Reshaping a nanobody interface against RNA pyrophosphohydrolase

Target, RNA pyrophosphohydrolase from Xanthomonas campestris pv. campestris: MIDPDGFRPNVGIVLMREDGQVFWARRVRRDGWQFPQGGMNTDETPVEAMYRELREETGLLPEHVELLGATPGWLRYRLPSRAVRRNERQVCIGQKQVWFLLQFTGQESHLKLDHTDSPEFDHWRWVDFWYPVEHVVMFKRGVYARALRHLAPLAQTVAGPAAVGVMPQRALEAWLPGSSAAGHDRPRKRPRKRGGVLPVRINND

Starting nanobody: QLQLVESGGGLVQAGGSMRLSCAASRNSPVILMGWHRQAPGKQRELVAKIDIIGSNYADSVKGRFTISRDNTKNTVYLQMNSLKVEDTAVYYCAATLDVTPYDYWGQGTQVTVSS

A model of the two together, with the target as the first chain:
Amino acid sequence: MIDPDGFRPNVGIVLMREDGQVFWARRVRRDGWQFPQGGMNTDETPVEAMYRELREETGLLPEHVELLGATPGWLRYRLPSRAVRRNERQVCIGQKQVWFLLQFTGQESHLKLDHTDSPEFDHWRWVDFWYPVEHVVMFKRGVYARALRHLAPLAQTVAGPAAVGVMPQRALEAWLPGSSAAGHDRPRKRPRKRGGVLPVRINND
Amino acid sequence: QLQLVESGGGLVQAGGSMRLSCAASRNSPVILMGWHRQAPGKQRELVAKIDIIGSNYADSVKGRFTISRDNTKNTVYLQMNSLKVEDTAVYYCAATLDVTPYDYWGQGTQVTVSS
């Protein structure tokens, strides 16, 4: 189920405790740690896909969470070239995601990472709200930053602004791909001549 | 404890349009609402469903029917365009408070498409 632009529809889950910490899980095979996420089936609405993925990846049922909200549209990211499978009839170049914020209202004993015969995760822990943006695989950091930026106001209504905190500078850089590094949005040219010492024109003020 | 009231059915000529409405009698949000239909001698089938984020359609109606909702009123609408005789059926509104199989059904409204 790949759209005409080459994007596969997908849902992501930010599962948050009342104190603002979020569920963070280690994949069984590789790629480090991530939020729960998965593709939508052709006969699903986004909320249906979200609850199915929640159950498949964490064992949690709808009664163990409260749906607080979602990102307002599709957030797209491209796969790295090495992950693109060009030998298929429809080439998937990336994913488009809706991200859901769920408040965890169950018990930790309800989390069952091994309830399927093909588990996605083998370990989990609670982490600070913005921690995942800096620790997910590089090509997902932009979409994570965008998703959490949209969801943070909702998270703050539950956990309070102090518990959620503010988007760190590194997360802001991931959110704005192609931006200048290190906290400036107006890069200045610094021409250098080869083979001689010329005045380096400082255009950074 | 959730009541669903359909309206808008009736007789229409092939090629015509019709709009169905379904109001839920509850103030709290209903997560998933949809329309099913049952033609004479056939099993009830999904037509369209919608949650607070997006929608899904049966292949037989895709491009012709549009489902929408007003979350402030817990009301779902089905706009049916380019109607065919094969669309003749009783249309049922359905809803659930979670994403399990629908727990609540309306009484149905007849849609008859004449050639």

The site centres on target residues T42 to E48, an acidic stretch running from a loop into a helix, beside a hydrophobic patch formed by P46, V47, A70, V98 and F100. The binder's CDR2 makes most of the starting contacts: K49 forms a salt bridge with target E48, D51 and N56 supply hydrogen bonds, and I53 rests on the patch. Both chains are numbered sequentially, without an antibody scheme. All structures and binding changes here come from a computational model, not from measurements.

1. The N56->Y swap in CDR2 is predicted to be neutral for affinity. Asparagine hydrogen-bonds to the backbone of target T42 and E44, whereas tyrosine lies against T42 and D43. Packing may offset the lost bonds, and the starting design remains the running best.

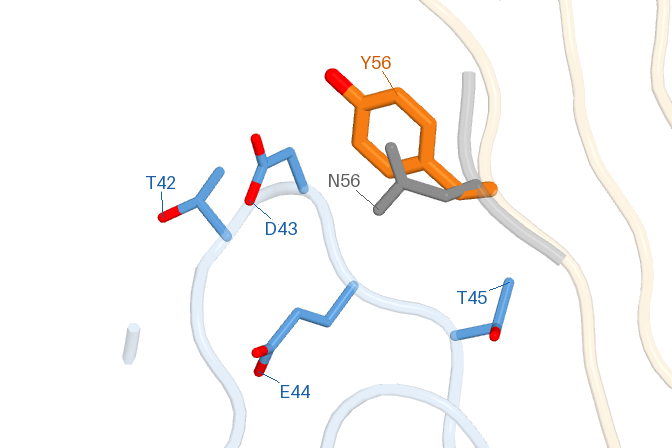
Binder N56->Y, with the old side chain gray, the new one orange, and target T42, D43, E44 and T45 blue. The close-ups each come from a single predicted structure, whose polar contacts are dashed; the description keeps to bonds found in a majority of the models.

2. With L32->Y in CDR1, the modelled complex is likely looser than with the running best. Leucine sits against target E48, while the tyrosine variant cannot be placed reliably. The ring may be too bulky here, and leucine stays.

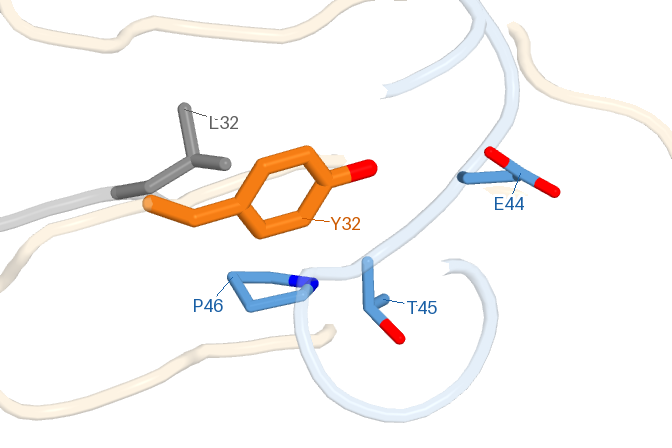
Binder L32->Y by target E44, T45 and P46, with the old binder overlaid on the new pose.

3. By the model's reckoning, the CDR2 variant I53->V is a slightly stronger binder than the running best. Valine keeps target P46, V47, V98 and F100 and gives up only A70. The patch seems to accommodate the shorter hydrophobic side chain a little more easily, and V53 is carried forward.

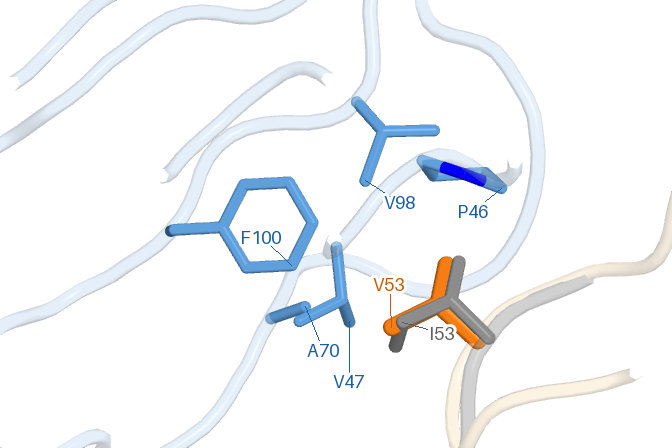
Binder I53->V among target P46, V47, A70, V98 and F100.

4. Pairing N56->Y with L97->R in CDR3 slightly enhances predicted affinity. The binder repositions, and residue 56 trades its hydrogen bond to target T42 for contact with N204 in the target's C-terminal tail. Residue 97 has no lasting contact either way. This round cannot separate the two swaps, and both are kept.

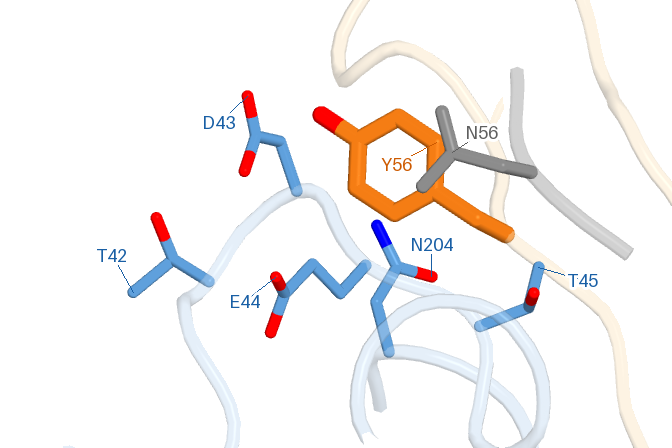
Binder N56->Y with target T42 to T45 and N204.

5. With K49->Y, D51->N and Y57->Q in CDR2, the computed complex is likely far looser. Binder K49 pairs with target E48, D51 hydrogen-bonds to target T45 and the V47 backbone, and Y57 bonds through its backbone to target N204. The variant has no dependable placement and is dropped, with no single swap identifiable as the cause.

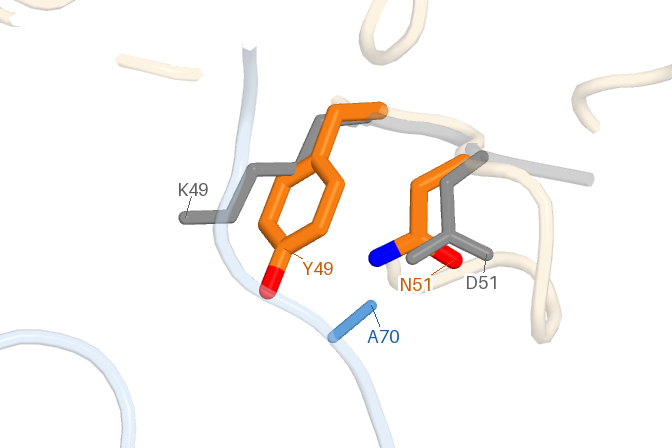
Binder D51->N and K49->Y with target A70, the old binder overlaid on the new pose.

6. The model rates the Y56->N reversion about as good a binder as the running best. The pose adjusts, and asparagine regains the backbone bond to target T42 while losing N204. Y56 stays, but this second tie suggests that R97 accounts for the small gain in round 4.

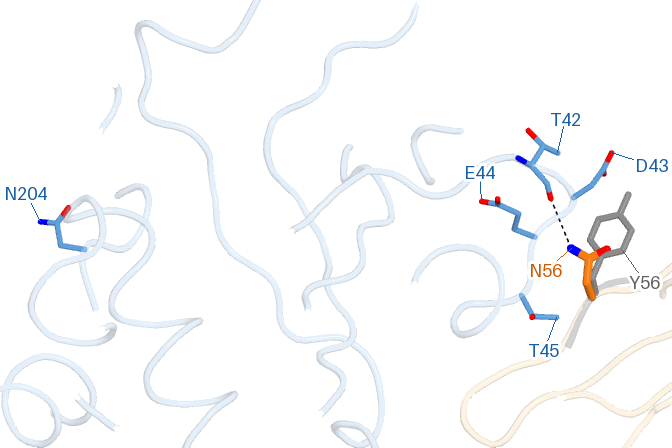
Binder Y56->N with target T42 to T45 and N204.

7. The K49->Y swap alone greatly reduces predicted affinity. Lysine offers a salt bridge to target E48, a hydrogen bond to the D43 backbone and packing against T45. With tyrosine, no convincing binding mode emerges. This acidic stretch probably needs the positive charge, and K49 remains.

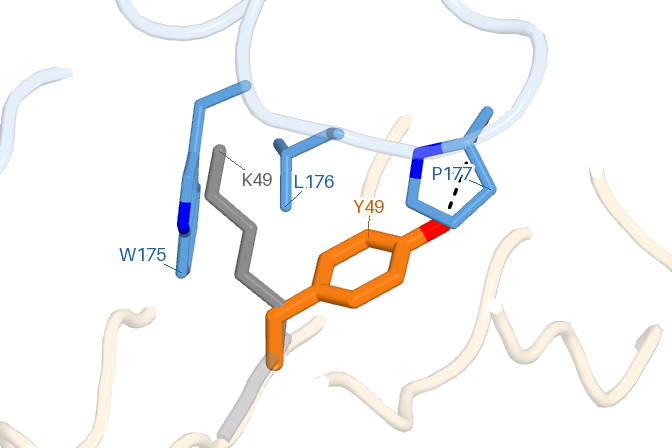
Binder K49->Y with target W175, L176 and P177, the old binder overlaid on the new pose.

8. A binder bearing S28->I in CDR1 and S55->A in CDR2 is expected to form a looser complex. Residue 28 makes no persistent contact in either form. S55 pairs backbone to backbone with target I202 and N204, whereas alanine, in a shifted pose, only grazes T45. Losing that pairing is a plausible cause, and neither swap is kept.

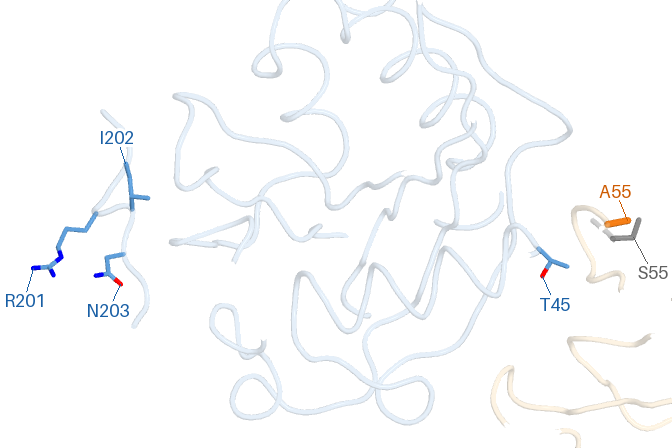
Binder S55->A with target T45, R201, I202 and N203.

9. By the model's reckoning, the variant with D51->M and Y57->N is a far weaker binder. Its position on the target is uncertain, and it is discarded. Methionine cannot reproduce aspartate's hydrogen bonds to target T45 and V47 at the start of the helix, a setting that generally suits a carboxylate. The swap at binder position 57 may also contribute.

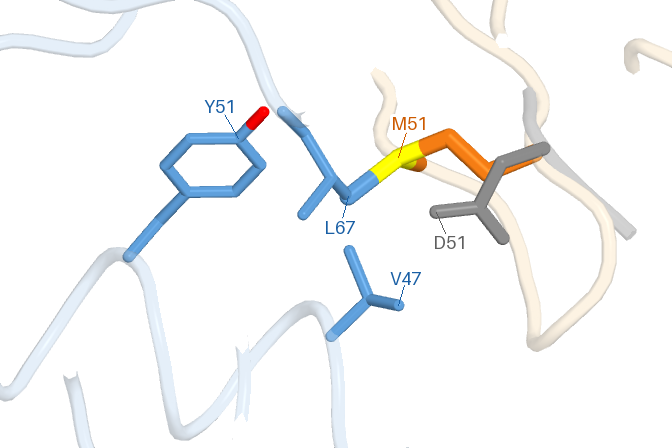
Binder D51->M with target V47, Y51 and L67, the old binder overlaid on the new pose.

10. Together, I52->F in CDR2 and Y102->W in CDR3 slightly enhance predicted affinity. Isoleucine reaches only target L67, while phenylalanine also covers V47, G69 and A70. Residue 102 stays off the interface. Broader hydrophobic packing is the likelier explanation, though it is not tested alone, and both swaps join the running best.

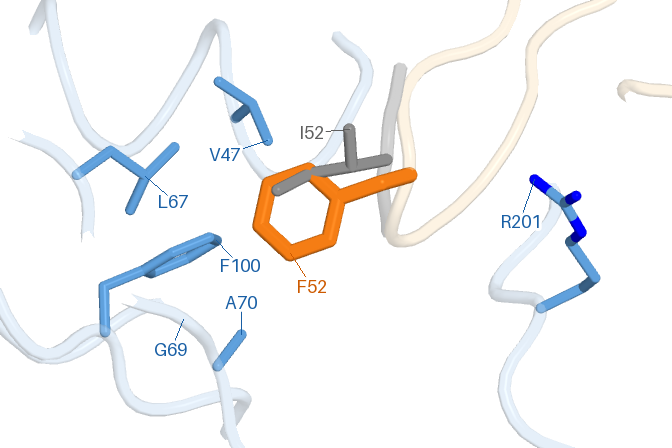
Binder I52->F with target V47, L67, G69, A70, F100 and R201.

11. With L32->N, I50->Q and D98->L, one in each CDR, the modelled complex is likely looser. Binder N32 adds hydrogen bonds to target T45 and E48, but Q50 only brushes target N203, and L98 has less contact with target P62 than aspartate does. The binder also shifts, losing backbone bonds to target I202 and N204. Those losses may outweigh the new bonds, and all three swaps are dropped.

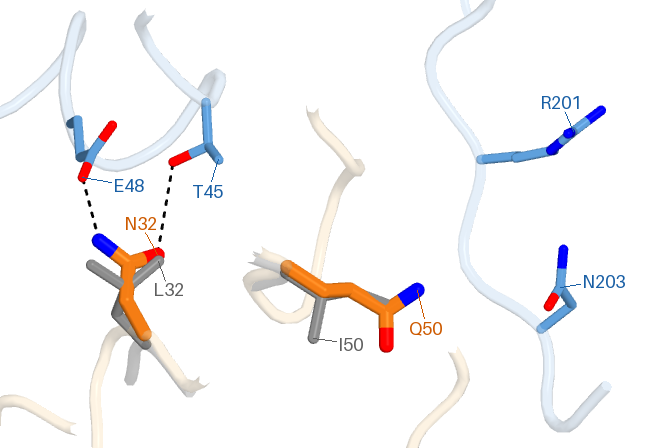
Binder L32->N and I50->Q with target T45, E48, R201 and N203.

12. The model rates the Y56->S variant a far weaker binder than the running best. Tyrosine lies against target T42, D43 and N204, while serine merely skims T42 to T45. The pose moves, and binder S55 and Y57 each lose a backbone bond to the tail. Since asparagine is tolerated in earlier rounds, serine may simply be too short to brace the loop. Y56 stays.

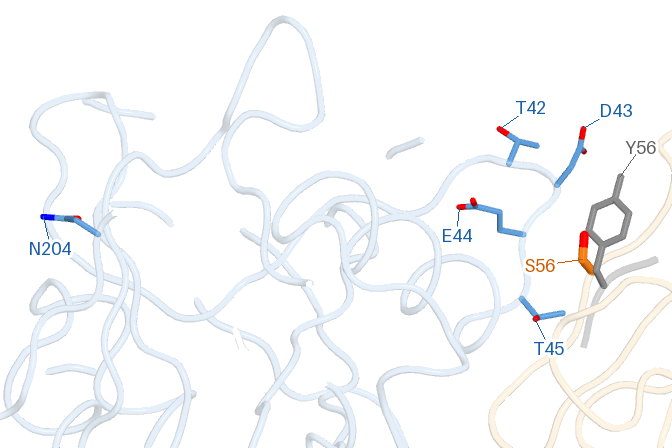
Binder Y56->S with target T42 to T45 and N204.

13. Combining D51->Q, Y56->L and D98->F sharply reduces predicted affinity. The original residues respectively bond to the start of the target helix, span its loop and tail, and touch its P62. The variant yields no trustworthy pose and is set aside. Replacing D51 is again a suspect, but the other swaps confound it.

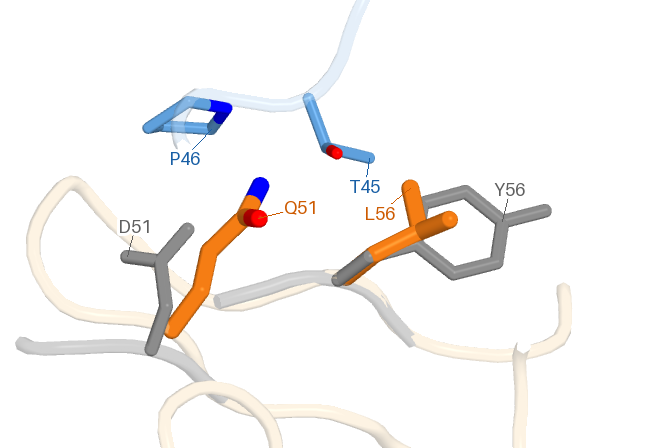
Binder D51->Q and Y56->L with target T45 and P46, the old binder overlaid on the new pose.

14. With S55->V, the computed complex is likely slightly looser. Valine preserves the backbone pairing with target I202 and N204 and leans on R201 and N203, but loses serine's hydrogen bond to N203. The added packing apparently falls just short of compensating, so S55 remains.

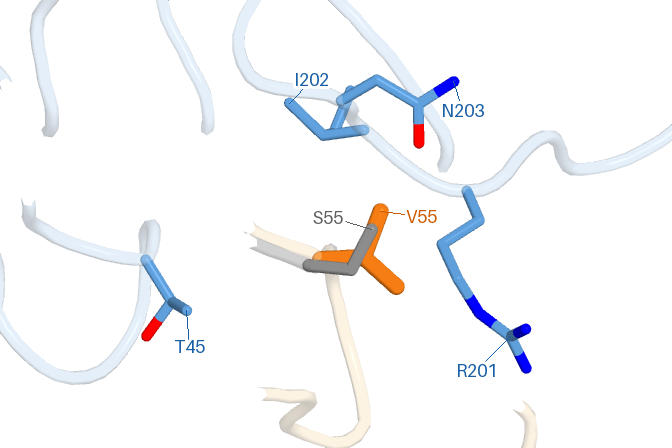
Binder S55->V with target T45, R201, I202 and N203.

15. By the model's reckoning, the R97->L reversion is a weaker binder. Neither side chain holds a target contact, so direct interactions do not explain the result. The binder does shift and loosen its hold on target I202 and N204, suggesting an indirect role for arginine, which is retained.

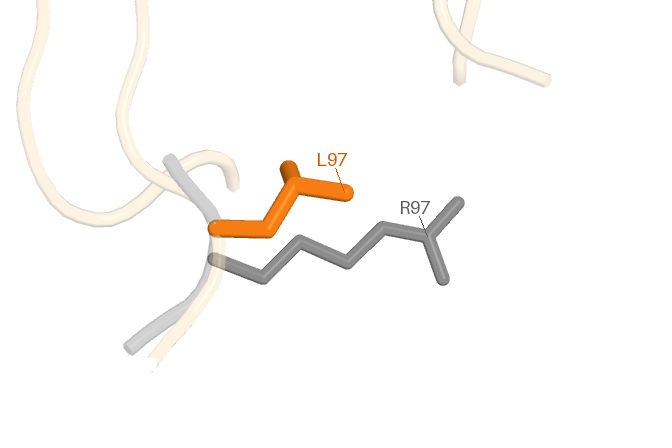
Binder R97->L, with no target residue near enough to draw.

16. Combining I31->L in CDR1 with T96->A and P101->G in CDR3 enhances predicted affinity. Leucine keeps isoleucine's contact with target Y51 and also reaches V47. Binder positions 96 and 101 make no steady contacts, though they could alter the shape of CDR3. The credit cannot be divided, and all three swaps are carried forward.

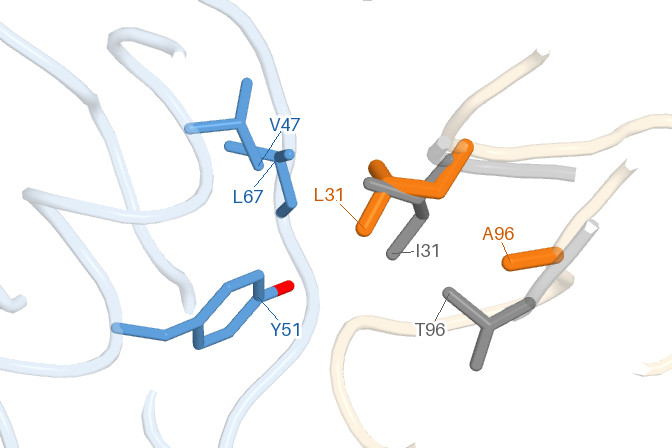
Binder I31->L and T96->A with target V47, Y51 and L67.

17. With V30->L in CDR1, plus F52->L and S55->A, the modelled complex is likely slightly looser. Residue 30 stays off the interface, L52 gives up the ring's hydrophobic contacts, and A55 loses the backbone bond to target I202. As the pose shifts, several contacts with target N204 also disappear. Either CDR2 swap could be responsible, and the running best stands.

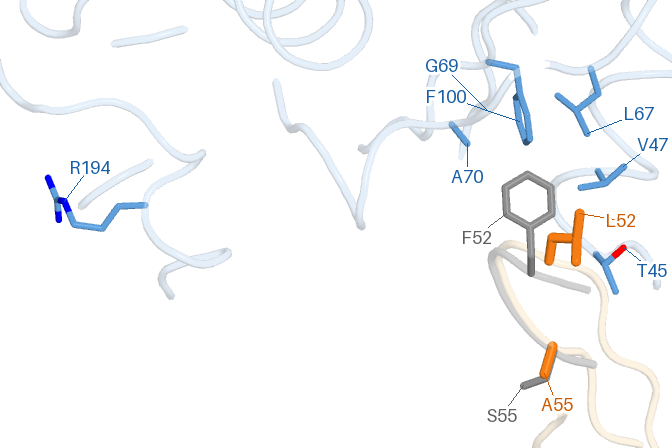
Binder F52->L and S55->A with target T45, V47, L67, G69, A70, F100 and R194.

The overall best comes from round 16 and carries I31->L, I52->F, I53->V, N56->Y, T96->A, L97->R, P101->G and Y102->W. It is predicted to bind far better than the starting nanobody, with moderate confidence in the modelled interface.

Final nanobody: QLQLVESGGGLVQAGGSMRLSCAASRNSPVLLMGWHRQAPGKQRELVAKIDFVGSYYADSVKGRFTISRDNTKNTVYLQMNSLKVEDTAVYYCAAARDVTGWDYWGQGTQVTVSS

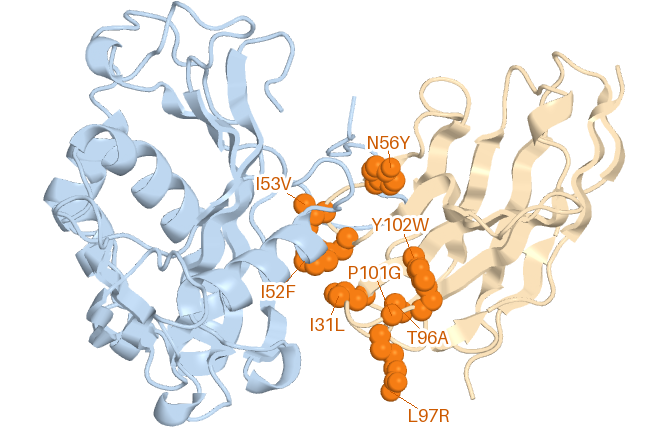
The final complex, with the target pale blue, the binder pale orange and side chains that differ from the start as orange spheres.

The predictions favor a binder anchored through CDR2. At the target's acidic loop and helix, they favor a positive lysine at binder position 49 and a hydrogen-bonding aspartate at 51, although D51 is only ever replaced alongside other residues. The hydrophobic surface suits a compact valine at binder position 53 and, on the evidence of combined swaps, phenylalanine at 52 and leucine at 31. The target's tail is held largely by the backbone of binder residues 55 and 57, with serine preferred at 55 and either tyrosine or asparagine tolerated at 56. Arginine is favored over leucine at 97 despite making no steady contact.

The predictions argue against tyrosine at binder positions 32 or 49, serine at 56, and combinations that replace D51 or put alanine at 55. A new local contact is best judged by whether the rest of the interface, especially the backbone pairing with the tail, survives it.